# Mutating a nanobody against a GIY-YIG domain-containing protein

The target is a GIY-YIG domain-containing protein, or possibly one domain of it: MSYFTYILRCSDDSFYTGSTNDIEKRLHEHNNLKSGAHYTKIRRPVELVYHEVFETMSEARKREYVIKQLTRKEKMILIEDCET

Starting nanobody, numbered sequentially along the chain: QVQLVESGGGVVQPGRSLRLSCAASGSIIYFLLMGWYRQAPGKQRELVASISSSGSRTNYADSVKGRFTISRDNSKNTMYLQMNSLKPEDTAVYYCYAKGGYYVYYGSREKYDYWGQGTQVTVSS

Here is the predicted structure of the unmutated complex.
């Protein structure tokens, strides 16, 4: 089973970090449903710009915490490195 | 895992149009970026166009701006390249590309990408 840590770009160009075991379902929730996070619901639409796949949810949650502590510049480095 | 299959290539005269398609065997919502690369004989493979996961951000090589349009339809798991006003310089094998993200194993972060097998586009009078 795959677990994801991800970054979304929001409509105001801010970033949101989360983790999930079903990234397609979670992205739909963020953009369309009440079960999406408050932060992203008021900044729709949101777009997936980065993710990492882990074998355990524990690793994904630990990584989510680490990414949440990053500055915007540090997150941009992750996103740009993914694009190359 | 996911396979990418290009179609729509062929031989056309200068000034004509072609539309390339890239069909995926699975969902493309996971792809952080999709794009088209091309390679002419004796030259390095070059980026032609890229498109973000939602389709909201696109990028084009200077040599194709205003002539080519990239798009994606996530519900059909397909990406497109509309190529207008084709020139002999556009002759190349065109490859579909998708960036799937990173797989993390033993603390090592590895990119996993997908490439199609390519479709020939020849622009000749």
């Amino acid at each position: 089973m795959s677990y994801f840590t991800y970054i979304l770009r929001c409509s105001d160009d801010s970033f949101y970090t989360g983790s999930t075991n079903d990234i397609e379902k979670r992205l739909h929730e963020h953009n369309n449903l009440k079960s999406g996070a408050h932060y992203t619901k008021i900044r729709r639409p949101v777009e997936l710009v980065y993710h990492e796949v882990f074998e355990t949810m524990s690793e994904a949650r630990k990584r989510e915490y680490v990414i949440k502590q990053l500055t915007r510049k540090e997150k941009m480095i992750l996103i740009e490195d993914c694009e190359t | 895992q996911v396979q990418l299959v290009e179609s729509g290539g062929g031989v056309v005269q200068p000034g004509r149009s072609l539309r390339l398609s890239c069909a995926a065997s699975g969902s493309i919502i996971y792809f952080l970026l999709m794009g088209w690369y091309r390679q002419a004989p004796g030259k390095q493979r070059e980026l032609v166009a890229s498109i973000s996961s939602s389709g909201s951000r696109t990028n084009y090589a200077d040599s194709v701006k205003g002539r080519f349009t990239i798009s994606r339809d996530n519900s059909k798991n397909t990406m497109y390249l509309q190529m207008n006003s084709l020139k002999p310089e556009d002759t190349a094998v065109y490859y579909c590309y998708a960036k799937g993200g990173y797989y993390v194993y033993y603390g090592s972060r590895e990119k996993y990408d997908y490439w199609g097998q390519g479709t020939q586009v020849t622009v000749s009078s």

Every structure and binding effect described here is computed, and none is measured.

## S27R and K111H

What happens with arginine at position 27 in CDR1 and histidine at 111 in CDR3?

Result: The pair is predicted to weaken binding, so the starting design remains the baseline. Arg27 forms a salt bridge with target Glu24, which serine only grazed. However, His111 loses lysine's hydrogen bond to the target's Thr84 backbone, and binder Gly100 and Tyr102 also lose hydrogen bonds. These losses may outweigh the new charge pair.

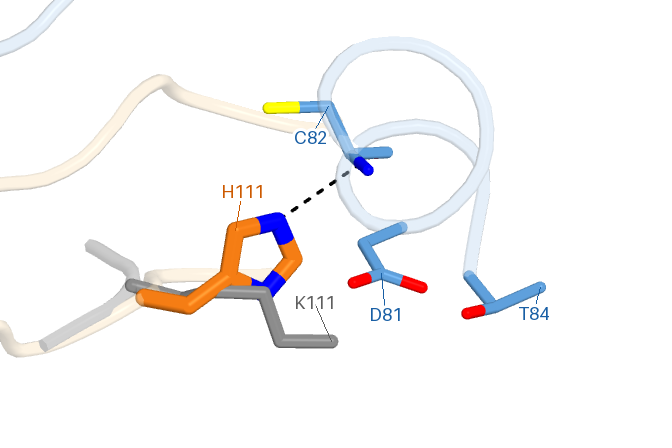
K111H near target Asp81, Cys82 and Thr84, with the old side chain gray, the new one orange and target residues blue. Dashes in these pictures mark polar contacts in a single prediction; the text follows the consensus of the predictions, so the two can differ.

## S54L

How does leucine fare at position 54 in CDR2?

Result: The variant ranks about the same and is not kept. Leucine cannot make serine's side-chain hydrogen bond to target Glu47, but it preserves the backbone bond and still rests against that residue. The hydroxyl appears dispensable.

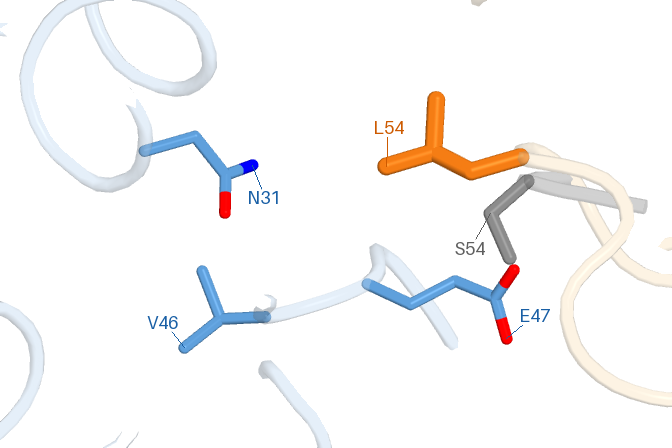
S54L beside target Asn31, Val46 and Glu47.

## S54N

What about polar asparagine in the same place?

Result: Predicted binding is essentially unchanged, and Ser54 stays. Asparagine reproduces serine's contacts with target Glu47, including the side-chain hydrogen bond. Since leucine does as well without that bond, the backbone probably matters more here.

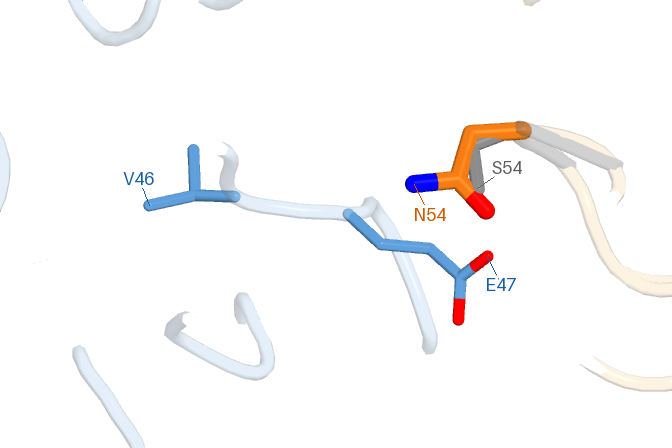
S54N beside target Val46 and Glu47.

## G100A and V104G

What if CDR3 gains a methyl group at 100 and loses its side chain at 104?

Result: A large predicted loss leaves the baseline in place. There, Gly100 hydrogen-bonds through its backbone to target His51, while Val104 lies against target Glu52 and Phe54 and pairs backbones with Val53. The variant cannot be placed reliably, so its contacts cannot show which mutation is responsible.

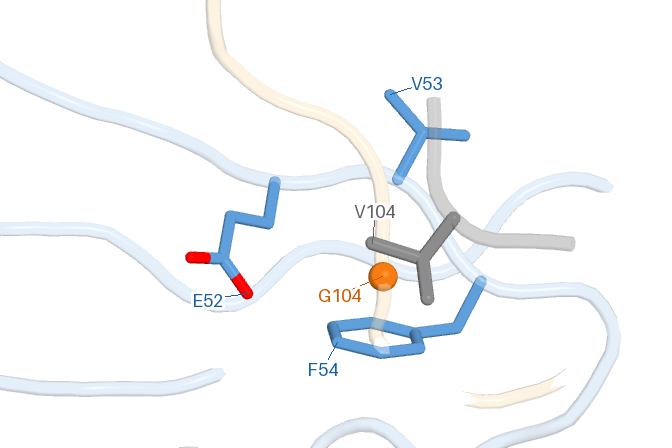
V104G with target Glu52, Val53 and Phe54.

## Y30R, R57W and K99Y

What comes of changing all three CDRs together?

Result: This variant ranks far worse and is dropped. In the baseline, Tyr30 contacts the target's hydrophobic Phe4 and Ile23, Arg57 sits against the like-charged target Arg9, and Lys99 meets the target helix at Cys82 and Glu83. No dependable binding arrangement emerges, so any benefit from removing the charge repulsion stays hidden.

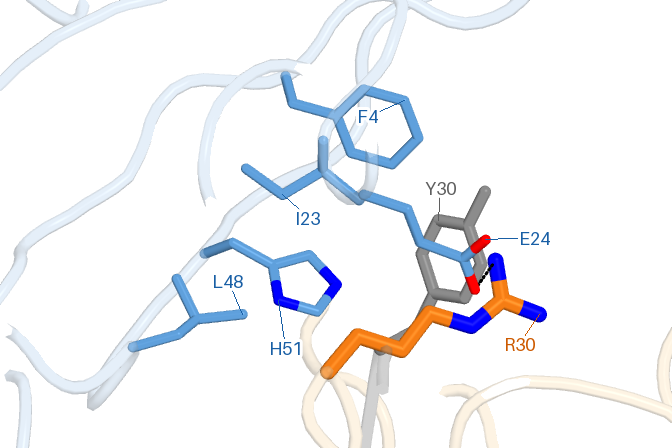
Y30R among target Phe4, Ile23, Glu24, Leu48 and His51.

## Y30R and K111H

How does Y30R behave when paired with K111H?

Result: The combination is a predicted loss and is set aside. Arg30 keeps the backbone hydrogen bond to target His51 but gives up tyrosine's contacts with Phe4 and Ile23, a patch that probably suits a ring better than a charge. His111 again lacks the bond to target Thr84, so either mutation could contribute.

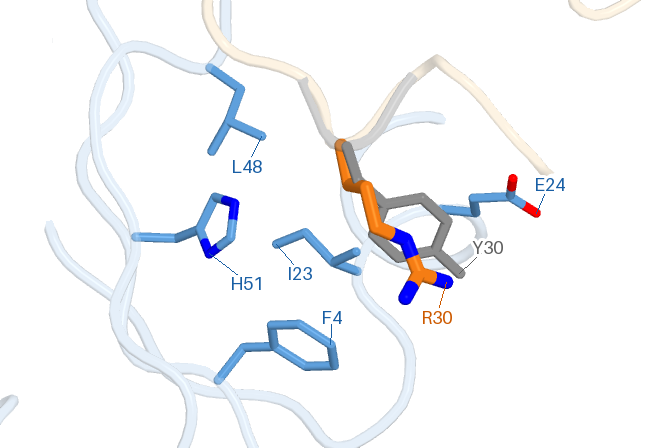
Y30R with nearby target residues, including Phe4, Ile23 and His51.

## S52G and Y102L

What do glycine at 52 in CDR2 and leucine at 102 in CDR3 do?

Result: They are predicted to weaken binding, and neither is retained. Gly52 lacks serine's hydrogen bond to target Glu47. Leu102 preserves backbone pairing with target His51 and Val53, but loses tyrosine's hydrogen bonds to the backbone of target Asp81 and Cys82. Both missing hydroxyls may matter, and a new salt bridge from binder Arg57 to target Glu47 apparently cannot compensate.

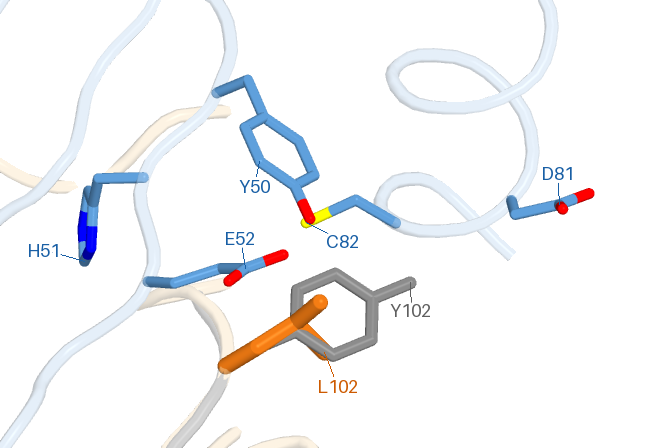
Y102L with target Tyr50, His51, Glu52, Asp81 and Cys82.

## S54G, Y105A and Y112F

What is the effect of trimming side chains in CDR2 and CDR3?

Result: The ranking holds about level, and the baseline stands. Gly54 retains the backbone bond to target Glu47, and binder Gly55 adds its own. Ala105 largely loses tyrosine's contact with target Glu55, while Phe112 still leans on target Val53. The trimmed atoms may contribute little, or the changes may cancel.

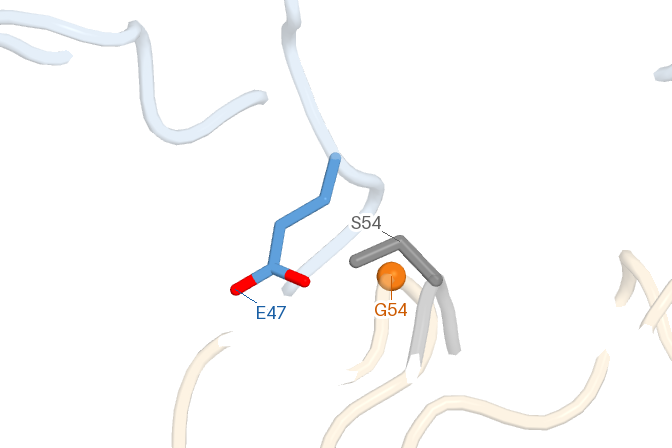
S54G next to target Glu47.

## L32P, V104G and Y112T

How does proline at 32 in CDR1 combine with two smaller residues in CDR3?

Result: A predicted gain makes this the new baseline. Pro32 touches target Val49 and Cys82, where leucine also reached Leu48, Tyr50 and His51. Gly104 keeps only its backbone pairing with target Val53, and Thr112 loses tyrosine's contact with that residue.

Although binder Ser53 gains a hydrogen bond to target Glu47, the contacts mostly shrink and do not explain the gain. V104G is tolerated here, which casts suspicion on its earlier partner, G100A.

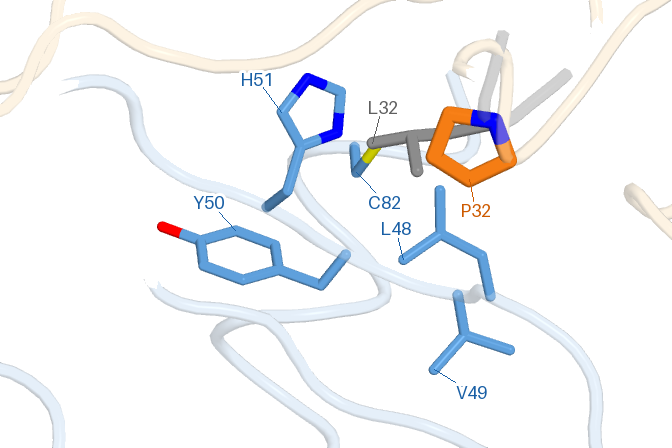
L32P against target Leu48, Val49, Tyr50, His51 and Cys82.

## G104V

What happens when valine returns to position 104?

Result: The reversal is predicted to strengthen binding and is carried forward with Pro32 and Thr112. Val104 keeps the backbone pairing with target Val53 and again nestles against Glu52 and Phe54. Valine favors extended strands, so it plausibly steadies the pairing while covering nonpolar surface. The previous gain therefore probably comes from L32P, Y112T or both.

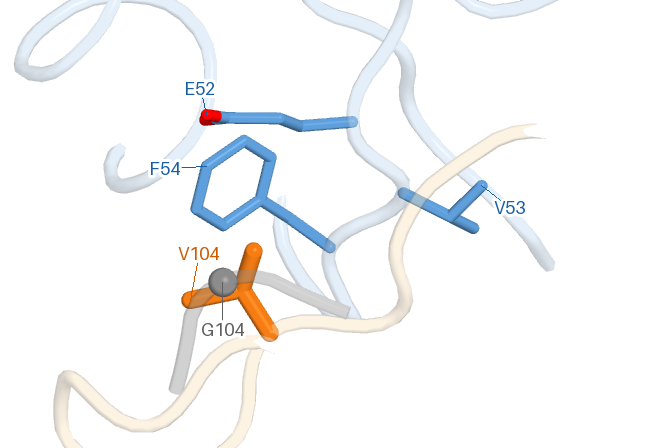
G104V with target Glu52, Val53 and Phe54.

## S53A and S54N

How does CDR2 respond to alanine at 53 alongside asparagine at 54?

Result: The variant ranks better and becomes the baseline. Ser53 touched target Leu48 and bonded to its backbone, whereas Ala53 uses its own backbone to bond to target Glu47. Asn54 keeps its backbone bond and contact with Glu47, without serine's side-chain bond. S54N alone was neutral in the starting design, hinting that Ala53 or the combination seats the loop better.

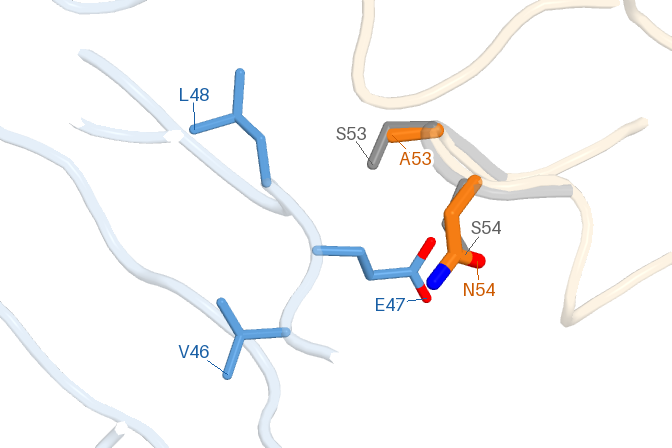
S53A and S54N beside target Val46, Glu47 and Leu48.

## S27L, G101F and Y105E

What follows from hydrophobic residues at 27 and 101 and an acid at 105?

Result: Binding is predicted to weaken sharply, and the mutations are discarded. In the baseline, Ser27 skims target Glu24, the Gly101 backbone bonds to target His51, and Tyr105 rests on target Glu55. The variant has no trustworthy modelled position. Crowding at 101 or repulsion between Glu105 and target Glu55 is possible, but neither is isolated.

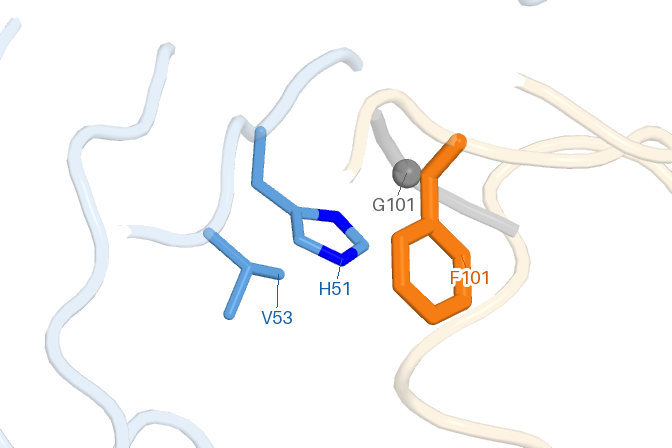
G101F near target His51 and Val53.

## S52D, G101E and Y105R

What if positions 52, 101 and 105 all carry charges?

Result: The predicted loss is large, so the baseline is unchanged. Asp52 replaces a serine that hydrogen-bonds to target Glu47, and might repel that acid. Glu101 adds bulk where glycine approaches target His51. Arg105 could in principle pair with target Glu55, but without a credible complex these remain inferences.

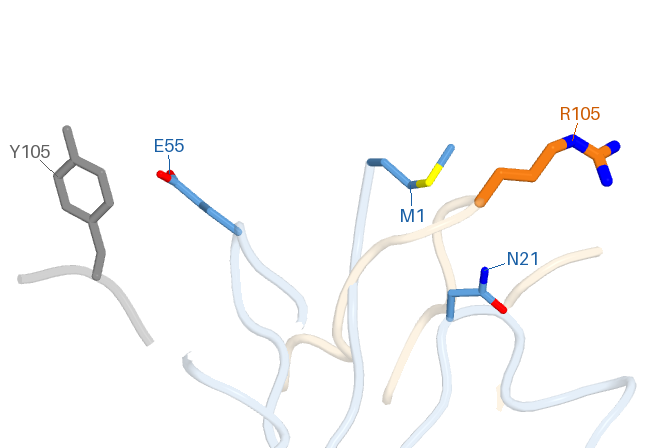
Y105R near target Met1, Asn21 and Glu55, with the variant overlaid on the earlier design's pose.

## P32I, K99I and V104L

How do branched hydrophobic replacements fare at 32, 99 and 104?

Result: They rank far worse and are not adopted. Baseline Pro32 fits against target Leu48 and Val49, Lys99 against target Cys82 and Glu83, and Val104 against target Glu52 and Phe54. The variant's placement is too uncertain to read, though altered shapes or the loss of lysine's charge near an acidic surface could matter.

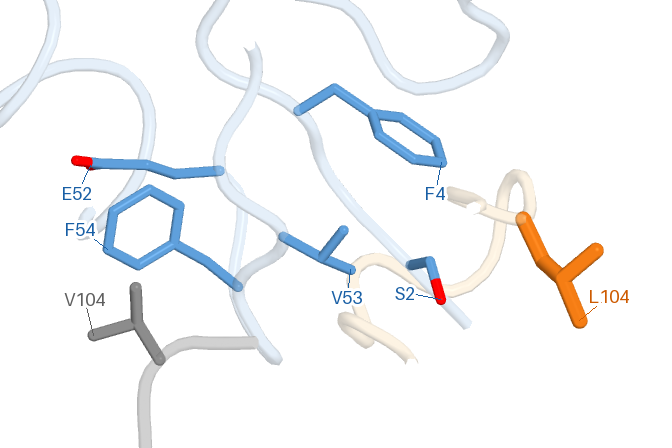
V104L superimposed on the earlier design's pose, near target residues including Glu52, Val53 and Phe54.

## K99M and Y102K

What about methionine at 99 and lysine at 102 in CDR3?

Result: A steep predicted loss rules the pair out. Lys99 contacts the target helix in the baseline, and Tyr102 spans target Tyr50, Glu52 and Cys82. Flexible lysine may be a poor substitute for that ring, but no reliable structure emerges to separate the two mutations.

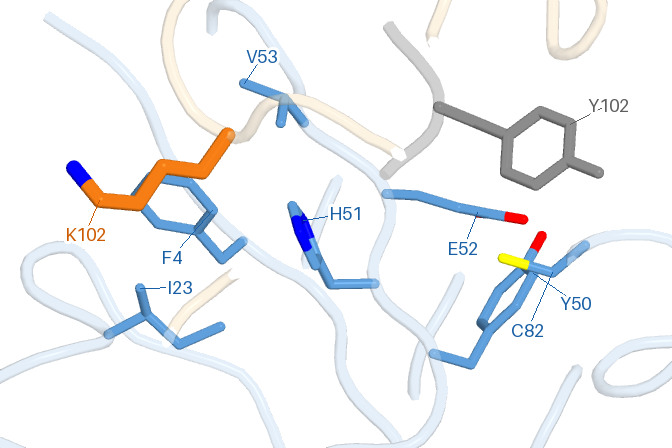
Y102K placed on the earlier design's pose, among target residues including Tyr50, Glu52 and Cys82.

## S27K

What does lysine alone do at position 27 in CDR1?

Result: It is predicted to weaken binding greatly, so Ser27 stays. Serine brushes target Glu24, while lysine finds no lasting partner despite its opposite charge. Binder Ile29 loses contact with target Glu24, Tyr30 shifts from target Ile23 to Leu27, and the bond to target His51 passes from binder Gly101 to Gly100. The cost may lie in this wider rearrangement.

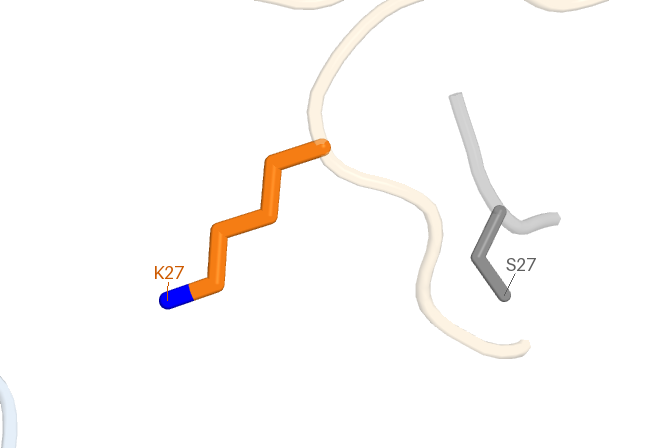
S27K with the old binder overlaid on the new pose and no target residue close enough to draw.

## What this target wants from a binder

The best design carries L32P, S53A, S54N and Y112T. It ranks far better than the start, with moderate confidence in its predicted interface.

Final sequence: QVQLVESGGGVVQPGRSLRLSCAASGSIIYFPLMGWYRQAPGKQRELVASISANGSRTNYADSVKGRFTISRDNSKNTMYLQMNSLKPEDTAVYYCYAKGGYYVYYGSREKTDYWGQGTQVTVSS

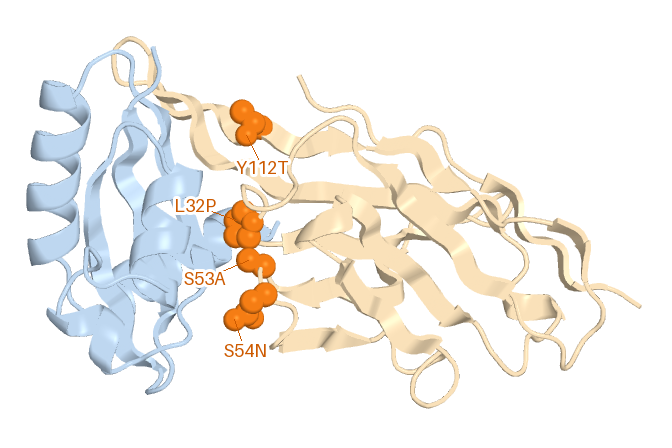
The final complex, with the target pale blue, the binder pale orange and side chains that differ from the start as orange spheres.

The predictions favor a CDR3 that pairs its backbone with the target strand at His51 and Val53. Binder Val104 has the clearest support, outranking glycine in a direct comparison. Aromatic Tyr102 links that strand to target Cys82, Lys99 lies along the same helix, and Arg109 forms salt bridges with target Glu52 and Asp81, although it is never mutated.

In CDR1, they favor aromatic Tyr30 against target Ile23 and compact Pro32 over target Leu48 and Val49, with proline's credit shared with Thr112 in CDR3. CDR2 holds target Glu47 through the hydroxyls of Ser52 and Ser56 and the backbones of Ala53 and Asn54. Position 54 accepts varied side chains.

The clearest thing to avoid is lysine at binder position 27, since a nearby opposite charge does not guarantee a predicted gain. Variants that enlarge Gly100 or Gly101, or replace Tyr30, Ser52, Lys99, Tyr102 or Lys111, also rank worse. Those mutations always come with others, so the predictions support keeping these binder residues without showing that each is essential.